The target is a bacterial CHAP domain-containing protein, possibly a single domain of it: MPYDGASAASYADSHAQPDSTGECAKYVRRAIEWGGISLPRTRYAKDYGPILKAAGFRAALGAPRKGDVIVIQPAPGHPAGHMAIYDGAHWISDFKQRHGFYPDPAYRNAQPSYEIYRHD

The starting design is a 68-residue minibinder: SEQSGAPFSRRDMQQLIQIVRQVGGSPREQAARFRDAIREMAKEAPPKEARKMLRMEREGIRQLLQSQ

Backbone model:
């Protein structure tokens, strides 16, 4: 199944909100769908790893590339974890993240584990 | 930013079946990809949802192995 990561990233950029809406997984799932892959929903962002792998994504090595998807495990106060897609410069969830892939200070302080996924 | 919304449903199961079929491979390989994804999700789910997912696992494996 082809995936257009550039189109997915563009969709994410154009739909990003000014600030967090609490809906990171929904926004990233819709961006991936625009890129050509219609993913099922999960209850939490943290649970998307197995779905991404089933859809042909693989763990990414090295520097992130446009269209890559990160899944981040929970931080204190954030039991659902987090998702974002890389646009070549920023990680985009339901908002454009200014300080790397950890979306806020709670994640940056706790530094929970993560995995970056890529689909060629 | 952390929640995707609704719990995993039968419609989501059918989408996952469609995805593993589209990735390709033999029916056995497709069933294995589907099973692995469901089992990983079920490990973290509340008990009632996990039981539902495991019923869906059995149904999805049957569909994939019977190949339409």
């Amino acid at each position: 199944m082809p995936y257009d990561g550039a189109s997915a990233a563009s969709y994410a950029d154009s739909h990003a909100q000014p600030d967090s809406t609490g809906e990171c997984a929904k926004y990233v799932r819709r961006a991936i769908e625009w890129g050509g892959i219609s993913l099922p929903r999960t209850r939490y962002a943290k649970d998307y790893g197995p779905i991404l792998k089933a859809a042909g994504f693989r763990a990414a090595l090295g520097a992130p590339r446009k269209g890559d998807v990160i899944v981040i495990q929970p931080a204190p106060g954030h039991p659902a974890g987090h998702m974002a897609i890389y646009d070549g410069a920023h990680w985009i969830s339901d908002f454009k993240q200014r300080h790397g892939f950890y979306p806020d200070p709670a994640y940056r302080n706790a530094q929970p584990s993560y995995e970056i996924y890529r689909h060629d | 930013s952390e929640q995707s919304g609704a719990p995993f449903s039968r419609r989501d199961m059918q989408q996952l079946i469609q995805i593993v079929r589209q990735v390709g491979g033999s029916p056995r390989e497709q069933a294995a990809r589907f099973r692995d994804a469901i089992r990983e999700m079920a490990k973290e789910a509340p008990p009632k949802e996990a039981r539902k997912m495991l019923r869906m696992e059995r149904e999805g494996i049957r569909q994939l192995l019977q190949s339409q």

The site on the target includes a loop from Ser38 to Tyr44, which carries Pro40 and the positively charged Arg41 and Arg43. A helical stretch follows, with charged Lys46 and Asp47 and nonpolar Pro50, Ile51, Ala54 and Ala55. Target residues Gly22 to Ala25 form a further patch. The binder meets these surfaces with an N-terminal loop and three helices. All structures and binding outcomes here are computed, with no affinity measurements behind them. Each variant makes replacements in the current lead, the best binder so far.

The binder bearing p.Ser1Thr and p.Gln15Ala is predicted to engage the target about as tightly as the starting design does. Ser1 touches target Gly22 and Cys24 and hydrogen-bonds to His82, whereas Thr1 lies against target His78 and Pro79. In helix 1, Ala15 still reaches target Pro40. The pair is tolerated, but is not kept.

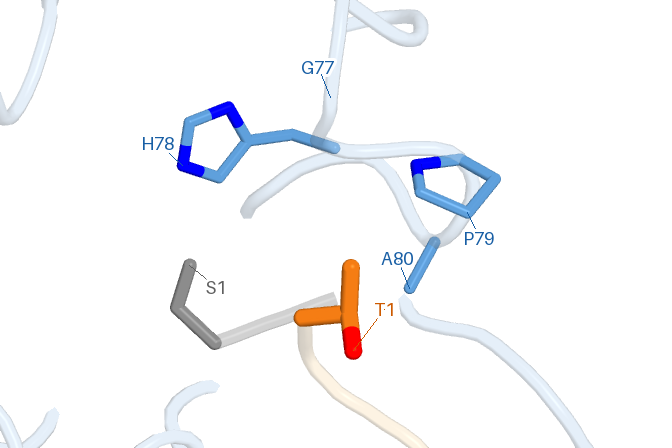
The p.Ser1Thr replacement near target His78 and Pro79, with the old binder laid onto the new pose, the old side chain gray, the new one orange and target residues blue. In every panel, a dashed line is a polar contact in that particular model; the description keeps to bonds found in a majority of the models.

Next, p.Ala6Met with p.Glu49Gln: predicted binding deteriorates versus the current lead. Loop position 6 only grazes the target with either side chain. In helix 3, Glu49 forms a salt bridge with target Arg43, while neutral Gln49 holds no steady contact. Lost charge pairing is a plausible cause, and both replacements are dropped.

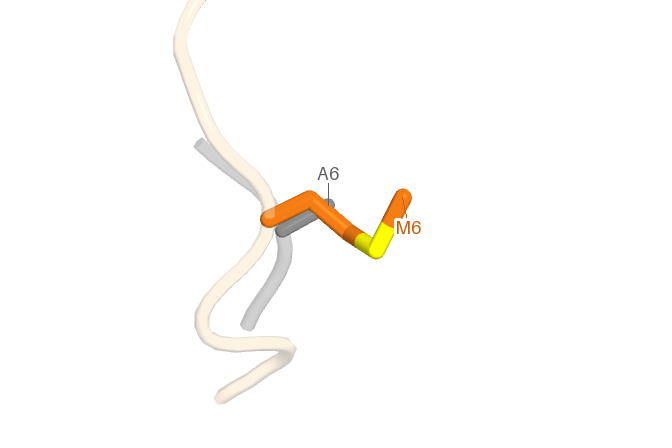
The p.Ala6Met replacement, with the old binder laid onto the new pose and no target residue near enough to draw.

The binder with p.Glu49Gln alone is a weaker predicted hit than the current lead. It cannot be placed on the target with confidence. Glutamine preserves the size of glutamate but removes its charge, which suggests that the salt bridge to target Arg43 helps anchor the binder. Glu49 stays.

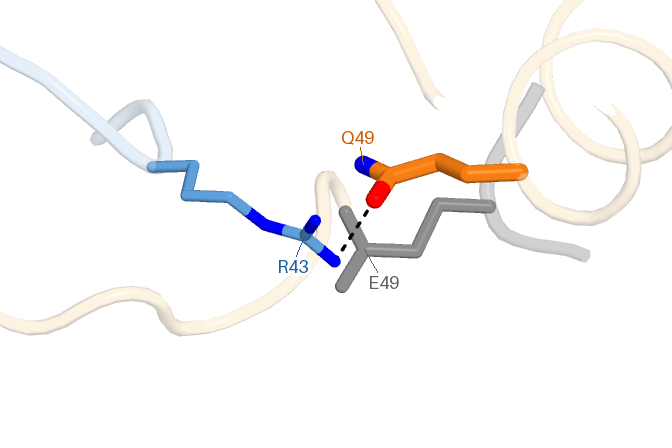
The p.Glu49Gln replacement beside target Arg43.

The binder bearing p.Ser9Glu is predicted to engage the target more tightly than the current lead does. This loop residue only brushes target Arg41 before and after, while binder Gln15 gains a hydrogen bond to the backbone of target Ser38. A carboxylate may attract the nearby arginine even without close contact. Glu9 is carried forward.

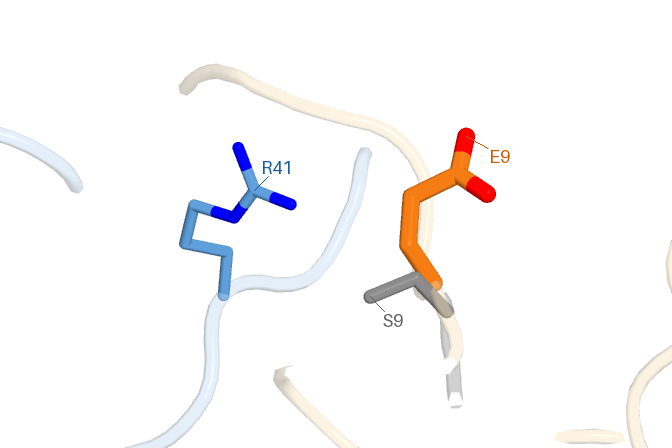
The p.Ser9Glu replacement beside target Arg41.

With p.Gly5Leu and p.Val23Ala, predicted binding deteriorates sharply, and no reliable pose emerges. In the lead, loop residue Gly5 shares a backbone hydrogen bond with target Arg43, and Val23 in helix 1 rests on target Ala55. Leucine may crowd or constrain the loop, and alanine offers less nonpolar surface. Either could be responsible, and neither is kept.

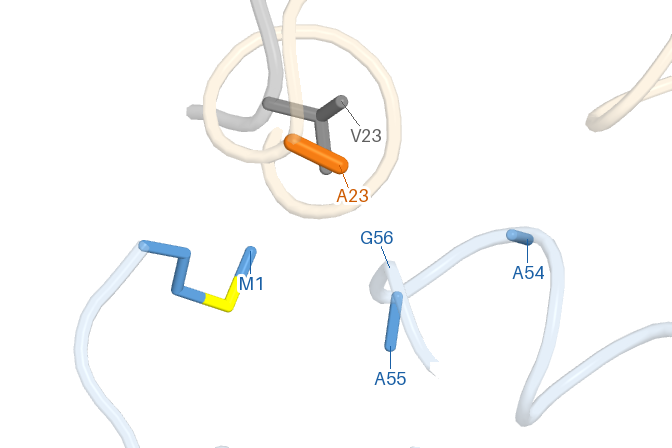
The p.Val23Ala replacement with target Met1, Ala54, Ala55 and Gly56.

The binder with p.Ala6Pro is a stronger predicted hit than the current lead. Like alanine, Pro6 lies against target Arg41 and makes a backbone hydrogen bond with Arg43. Binder Glu2 gains a hydrogen bond to the backbone of target Glu23, while binder Ser4 leaves target Ala25. The proline ring restricts backbone rotation and may hold the loop nearer its bound shape. Pro6 joins the lead.

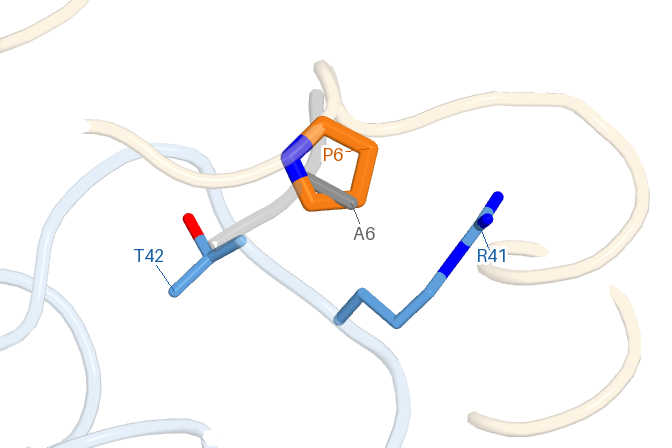
The p.Ala6Pro replacement beside target Arg41 and Thr42.

The binder bearing p.Ser1Asn and p.Pro6Val is expected to engage the target less tightly than the current lead does. Where Ser1 makes only glancing contact, Asn1 hydrogen-bonds to target Ser20 and the Gly22 backbone, but binder Glu2 loses its bonds to the backbone of target Glu23 and Cys24. Val6 keeps the contacts of proline without its ring. The cost may lie in the displaced Glu2 or a looser loop. The lead is unchanged.

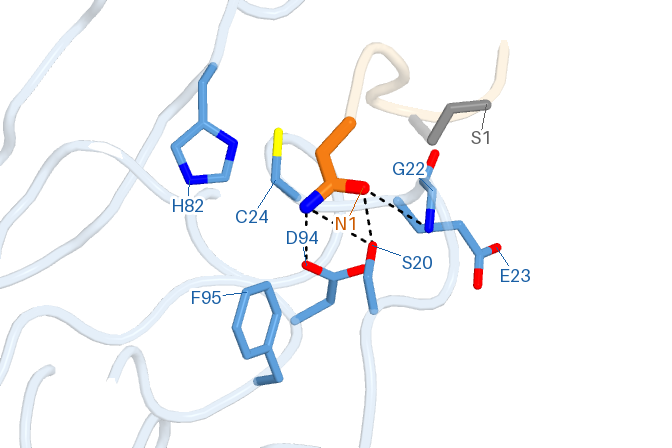
The p.Ser1Asn replacement near target Ser20, Gly22, Cys24 and His82, with the old binder laid onto the new pose.

Next, p.Ala37Phe: predicted binding deteriorates greatly versus the current lead. Ala37 in helix 2 sits on target Pro50, and phenylalanine also reaches Ile51 and Ala54. Elsewhere, binder Val23 moves from target Ala55 to Ala54, and the binder loop loses contacts with target Arg43 and Tyr44. The ring probably disturbs a close fit despite touching more residues, and Ala37 stays.

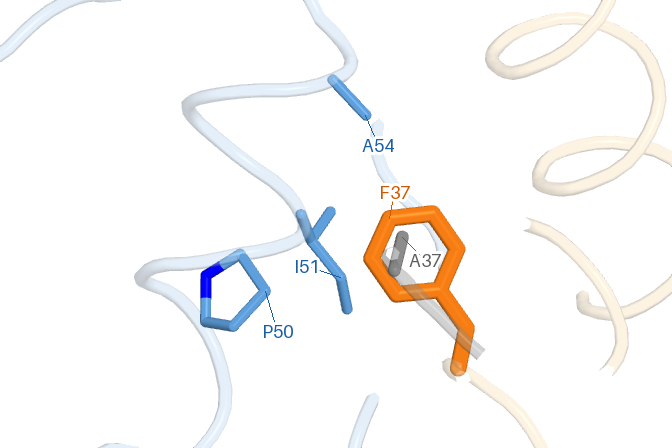
The p.Ala37Phe replacement with target Pro50, Ile51 and Ala54.

The binder with p.Phe8Gln and p.Arg11Glu is a far weaker predicted hit, with no dependable placement on the target. In the lead, loop residue Phe8 covers target Pro40, and Arg11 in helix 1 leans on target Arg41 despite their like charges. Reversing that charge looks attractive, but lost packing at either position may outweigh any benefit. Both replacements are set aside.

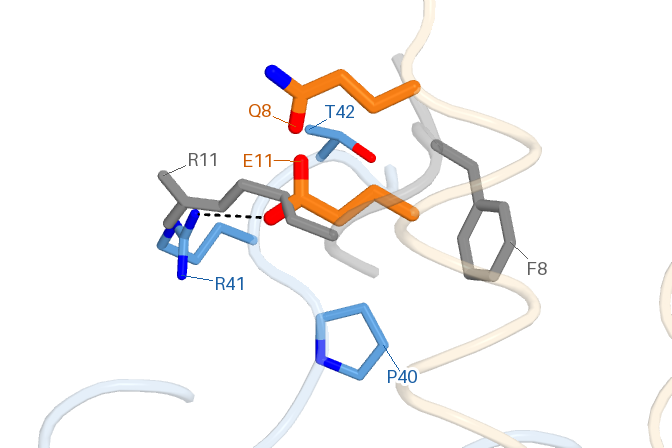
The p.Phe8Gln and p.Arg11Glu replacements near target Pro40, Arg41 and Thr42.

The binder bearing p.Pro6Glu and p.Asp12Ala is predicted to engage the target far less tightly, and its pose is uncertain. In the lead, Asp12 in helix 1 touches target Pro40 and holds Arg41 through a salt bridge and a hydrogen bond to its backbone. An alanine side chain can make neither bond. The loop also loses its proline, so the blame cannot be assigned. The lead stands.

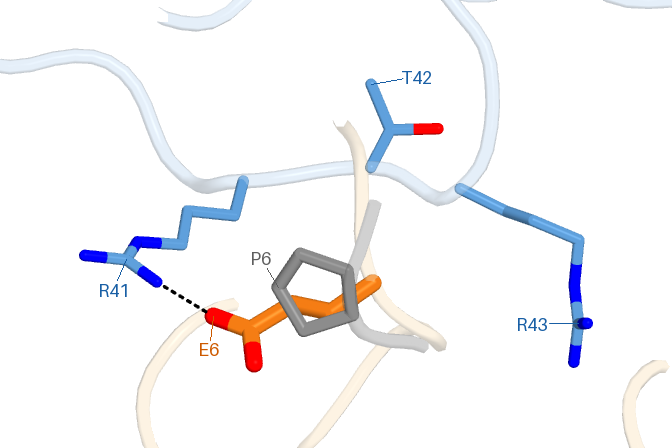
The p.Pro6Glu replacement near target Arg41, Thr42 and Arg43.

With p.Val20Ile and p.Glu44Ser, predicted binding improves over the current lead. In helix 1, the larger Ile20 settles onto target Ala54, which valine scarcely reaches. In helix 2, Glu44 pairs with target Lys46 but lies near the like-charged Asp47. Ser44 avoids that conflict, hydrogen-bonds to Lys46 and touches target Tyr44. Either change may help, and both are kept, although binder Pro6 loses its bond to target Arg43 and binder Glu40 moves from target Lys53 toward Asp47.

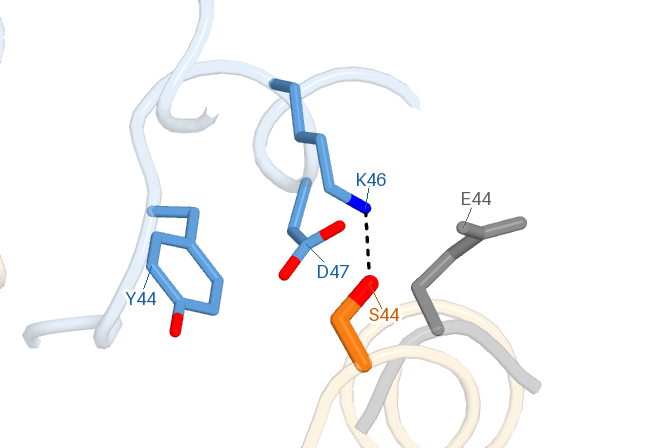
The p.Glu44Ser replacement with target Tyr44, Lys46 and Asp47.

The binder with p.Gly5Glu and p.Glu40Ala is predicted to be a comparable hit to the current lead. Position 5 trades its backbone bond with target Arg43 for a salt bridge with Arg29 and packing against Ala25, Lys26 and Arg41. Ala40 in helix 2 removes a negative charge beside target Asp47, while binder Glu2 loses hydrogen bonds to the target backbone. Gains and losses appear to cancel, and the variant is not adopted.

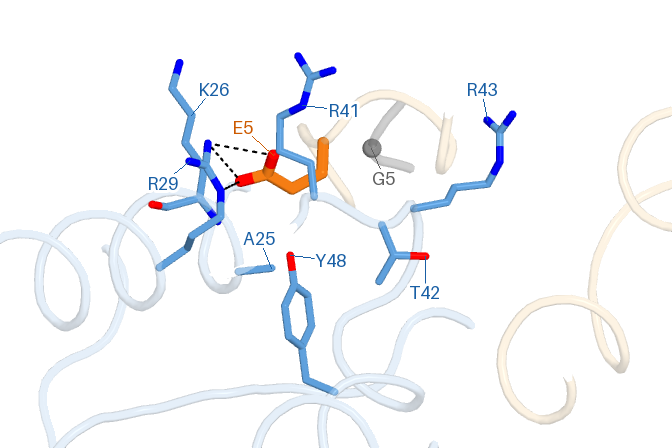
The p.Gly5Glu replacement near target Ala25, Lys26, Arg29, Arg41 and Arg43.

The binder bearing p.Gln15Arg and p.Glu40Ala is predicted to engage the target more tightly than the current lead does. Arg15 gives up the hydrogen bond to target Ser38 but lies along both Ser38 and Pro40. Ala40 again sheds the charge near target Asp47, along with most of its packing, and binder Glu9 now forms a salt bridge with target Arg41. Better packing and less repulsion may both contribute. The pair is carried forward.

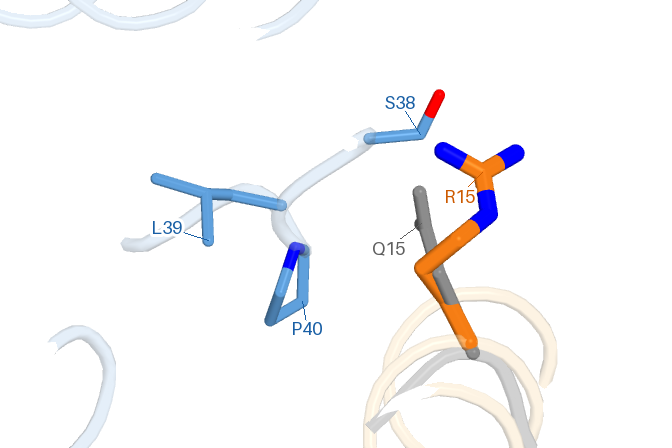
The p.Gln15Arg replacement with target Ser38, Leu39 and Pro40.

Next, p.Ile20Tyr with p.Ser44Pro: predicted binding deteriorates steeply, leaving no trustworthy pose. Tyrosine may be too bulky where Ile20 meets target Ala54. Proline lacks the hydroxyl that Ser44 can offer target Lys46, and may also distort helix 2. Neither is retained.

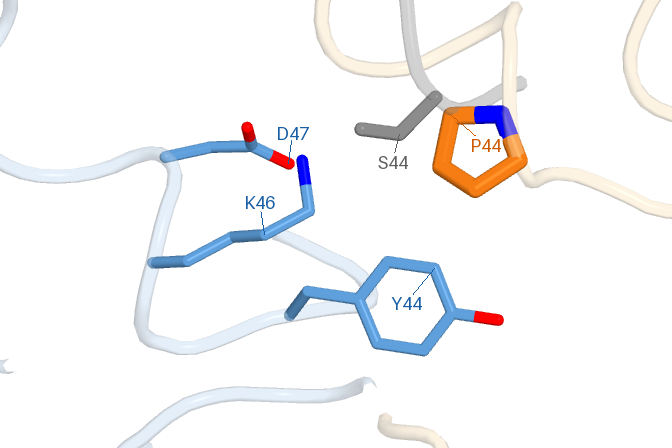
The p.Ser44Pro replacement with target Tyr44, Lys46 and Asp47.

The binder with p.Ser1Asn and p.Ile19His is a much weaker predicted hit. Ile19 in helix 1 nestles against target Met1, Leu39 and Ala55, whereas His19 keeps only Met1. Asn1 gains a backbone bond with target Gly22, but the pose shifts and binder Glu2 moves from target Glu23 and Cys24 to Lys26 and Arg29. A polar ring probably suits the nonpolar patch poorly, though Asn1 may share the cost. The lead stands.

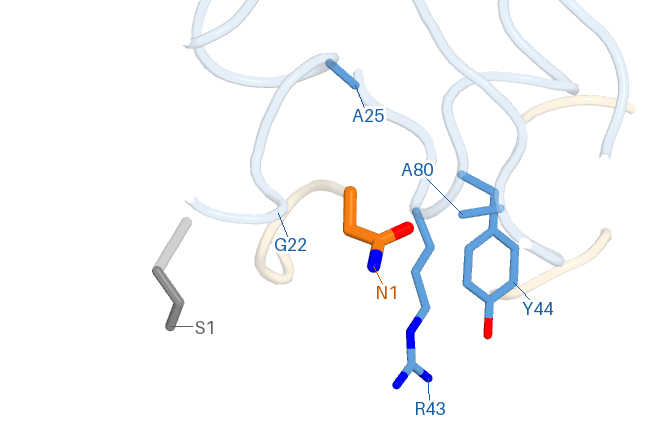
The p.Ser1Asn replacement near target Gly22, Ala25, Arg43 and Tyr44, with the old binder laid onto the new pose.

The binder bearing p.Glu9Trp is expected to engage the target far less tightly than the current lead does. The salt bridge with target Arg41 disappears, tryptophan finds no lasting contact, and the pose shifts, costing binder Glu2 its hold on target Cys24. As glutamate also outranks serine here, its charge is the likely asset. Glu9 stays.

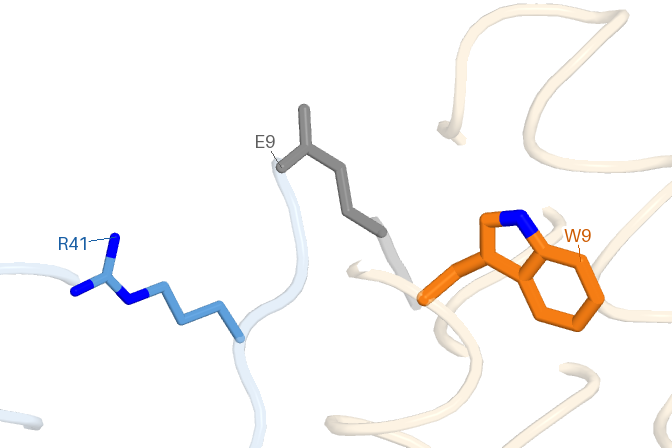
The p.Glu9Trp replacement beside target Arg41.

With p.Gln22Tyr, predicted binding holds steady versus the current lead. Gln22 in helix 1 only skims target Met1, while tyrosine rests on Met1 and Pro2. Binder Glu9 loses its salt bridge with target Arg41, which may offset the added packing. The replacement is not kept.

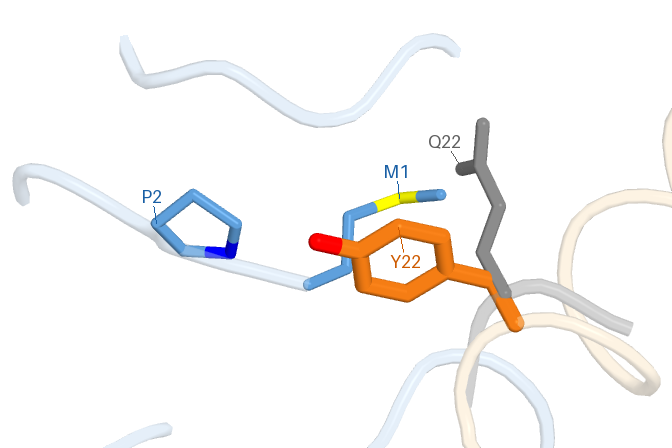
The p.Gln22Tyr replacement beside target Met1 and Pro2.

The best design overall carries p.Ala6Pro, p.Ser9Glu, p.Gln15Arg, p.Val20Ile, p.Glu40Ala and p.Glu44Ser. Its interface is modelled with confidence, and it is predicted to bind far better than the starting design.

Its sequence is: SEQSGPPFERRDMQRLIQIIRQVGGSPREQAARFRDAIRAMAKSAPPKEARKMLRMEREGIRQLLQSQ

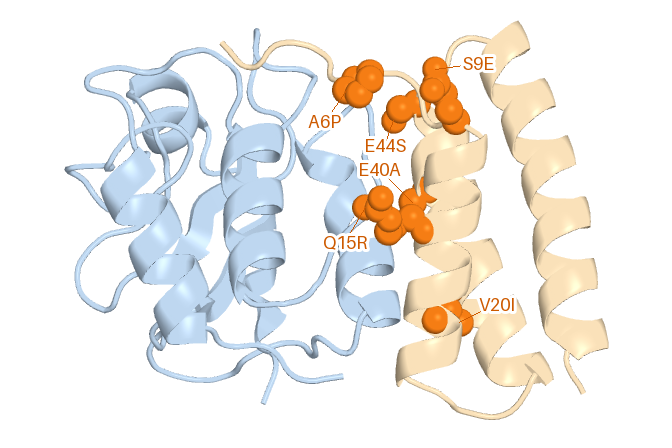
The whole final complex, with the target pale blue, the binder pale orange and side chains that differ from the start as orange spheres.

Against this target, the predictions favor acidic side chains facing the loop arginines: binder Glu9 and Asp12 for target Arg41, and binder Glu49 for target Arg43. Single replacements support positions 9 and 49, while the case for Asp12 rests on its contacts and a paired variant. Near target Asp47, they lean toward small neutral residues, binder Ala40 and Ser44, though neither is tested alone.

The favored binder loop has Pro6 and retains Gly5 and Phe8, with Glu2 bonded to the target backbone. In helix 1, Arg15 lies over target Ser38 and Pro40, and aliphatic Ile19, Ile20 and Val23 cover the patch around target Ala54 and Ala55. In helix 2, a small Ala37 fits against target Pro50 and Ile51. The predictions disfavor an aromatic ring at binder position 9 or 37 and loss of the charge at 49. Paired variants also caution against a polar residue at 19, bulk at 20, a shorter side chain at 23 and proline at 44.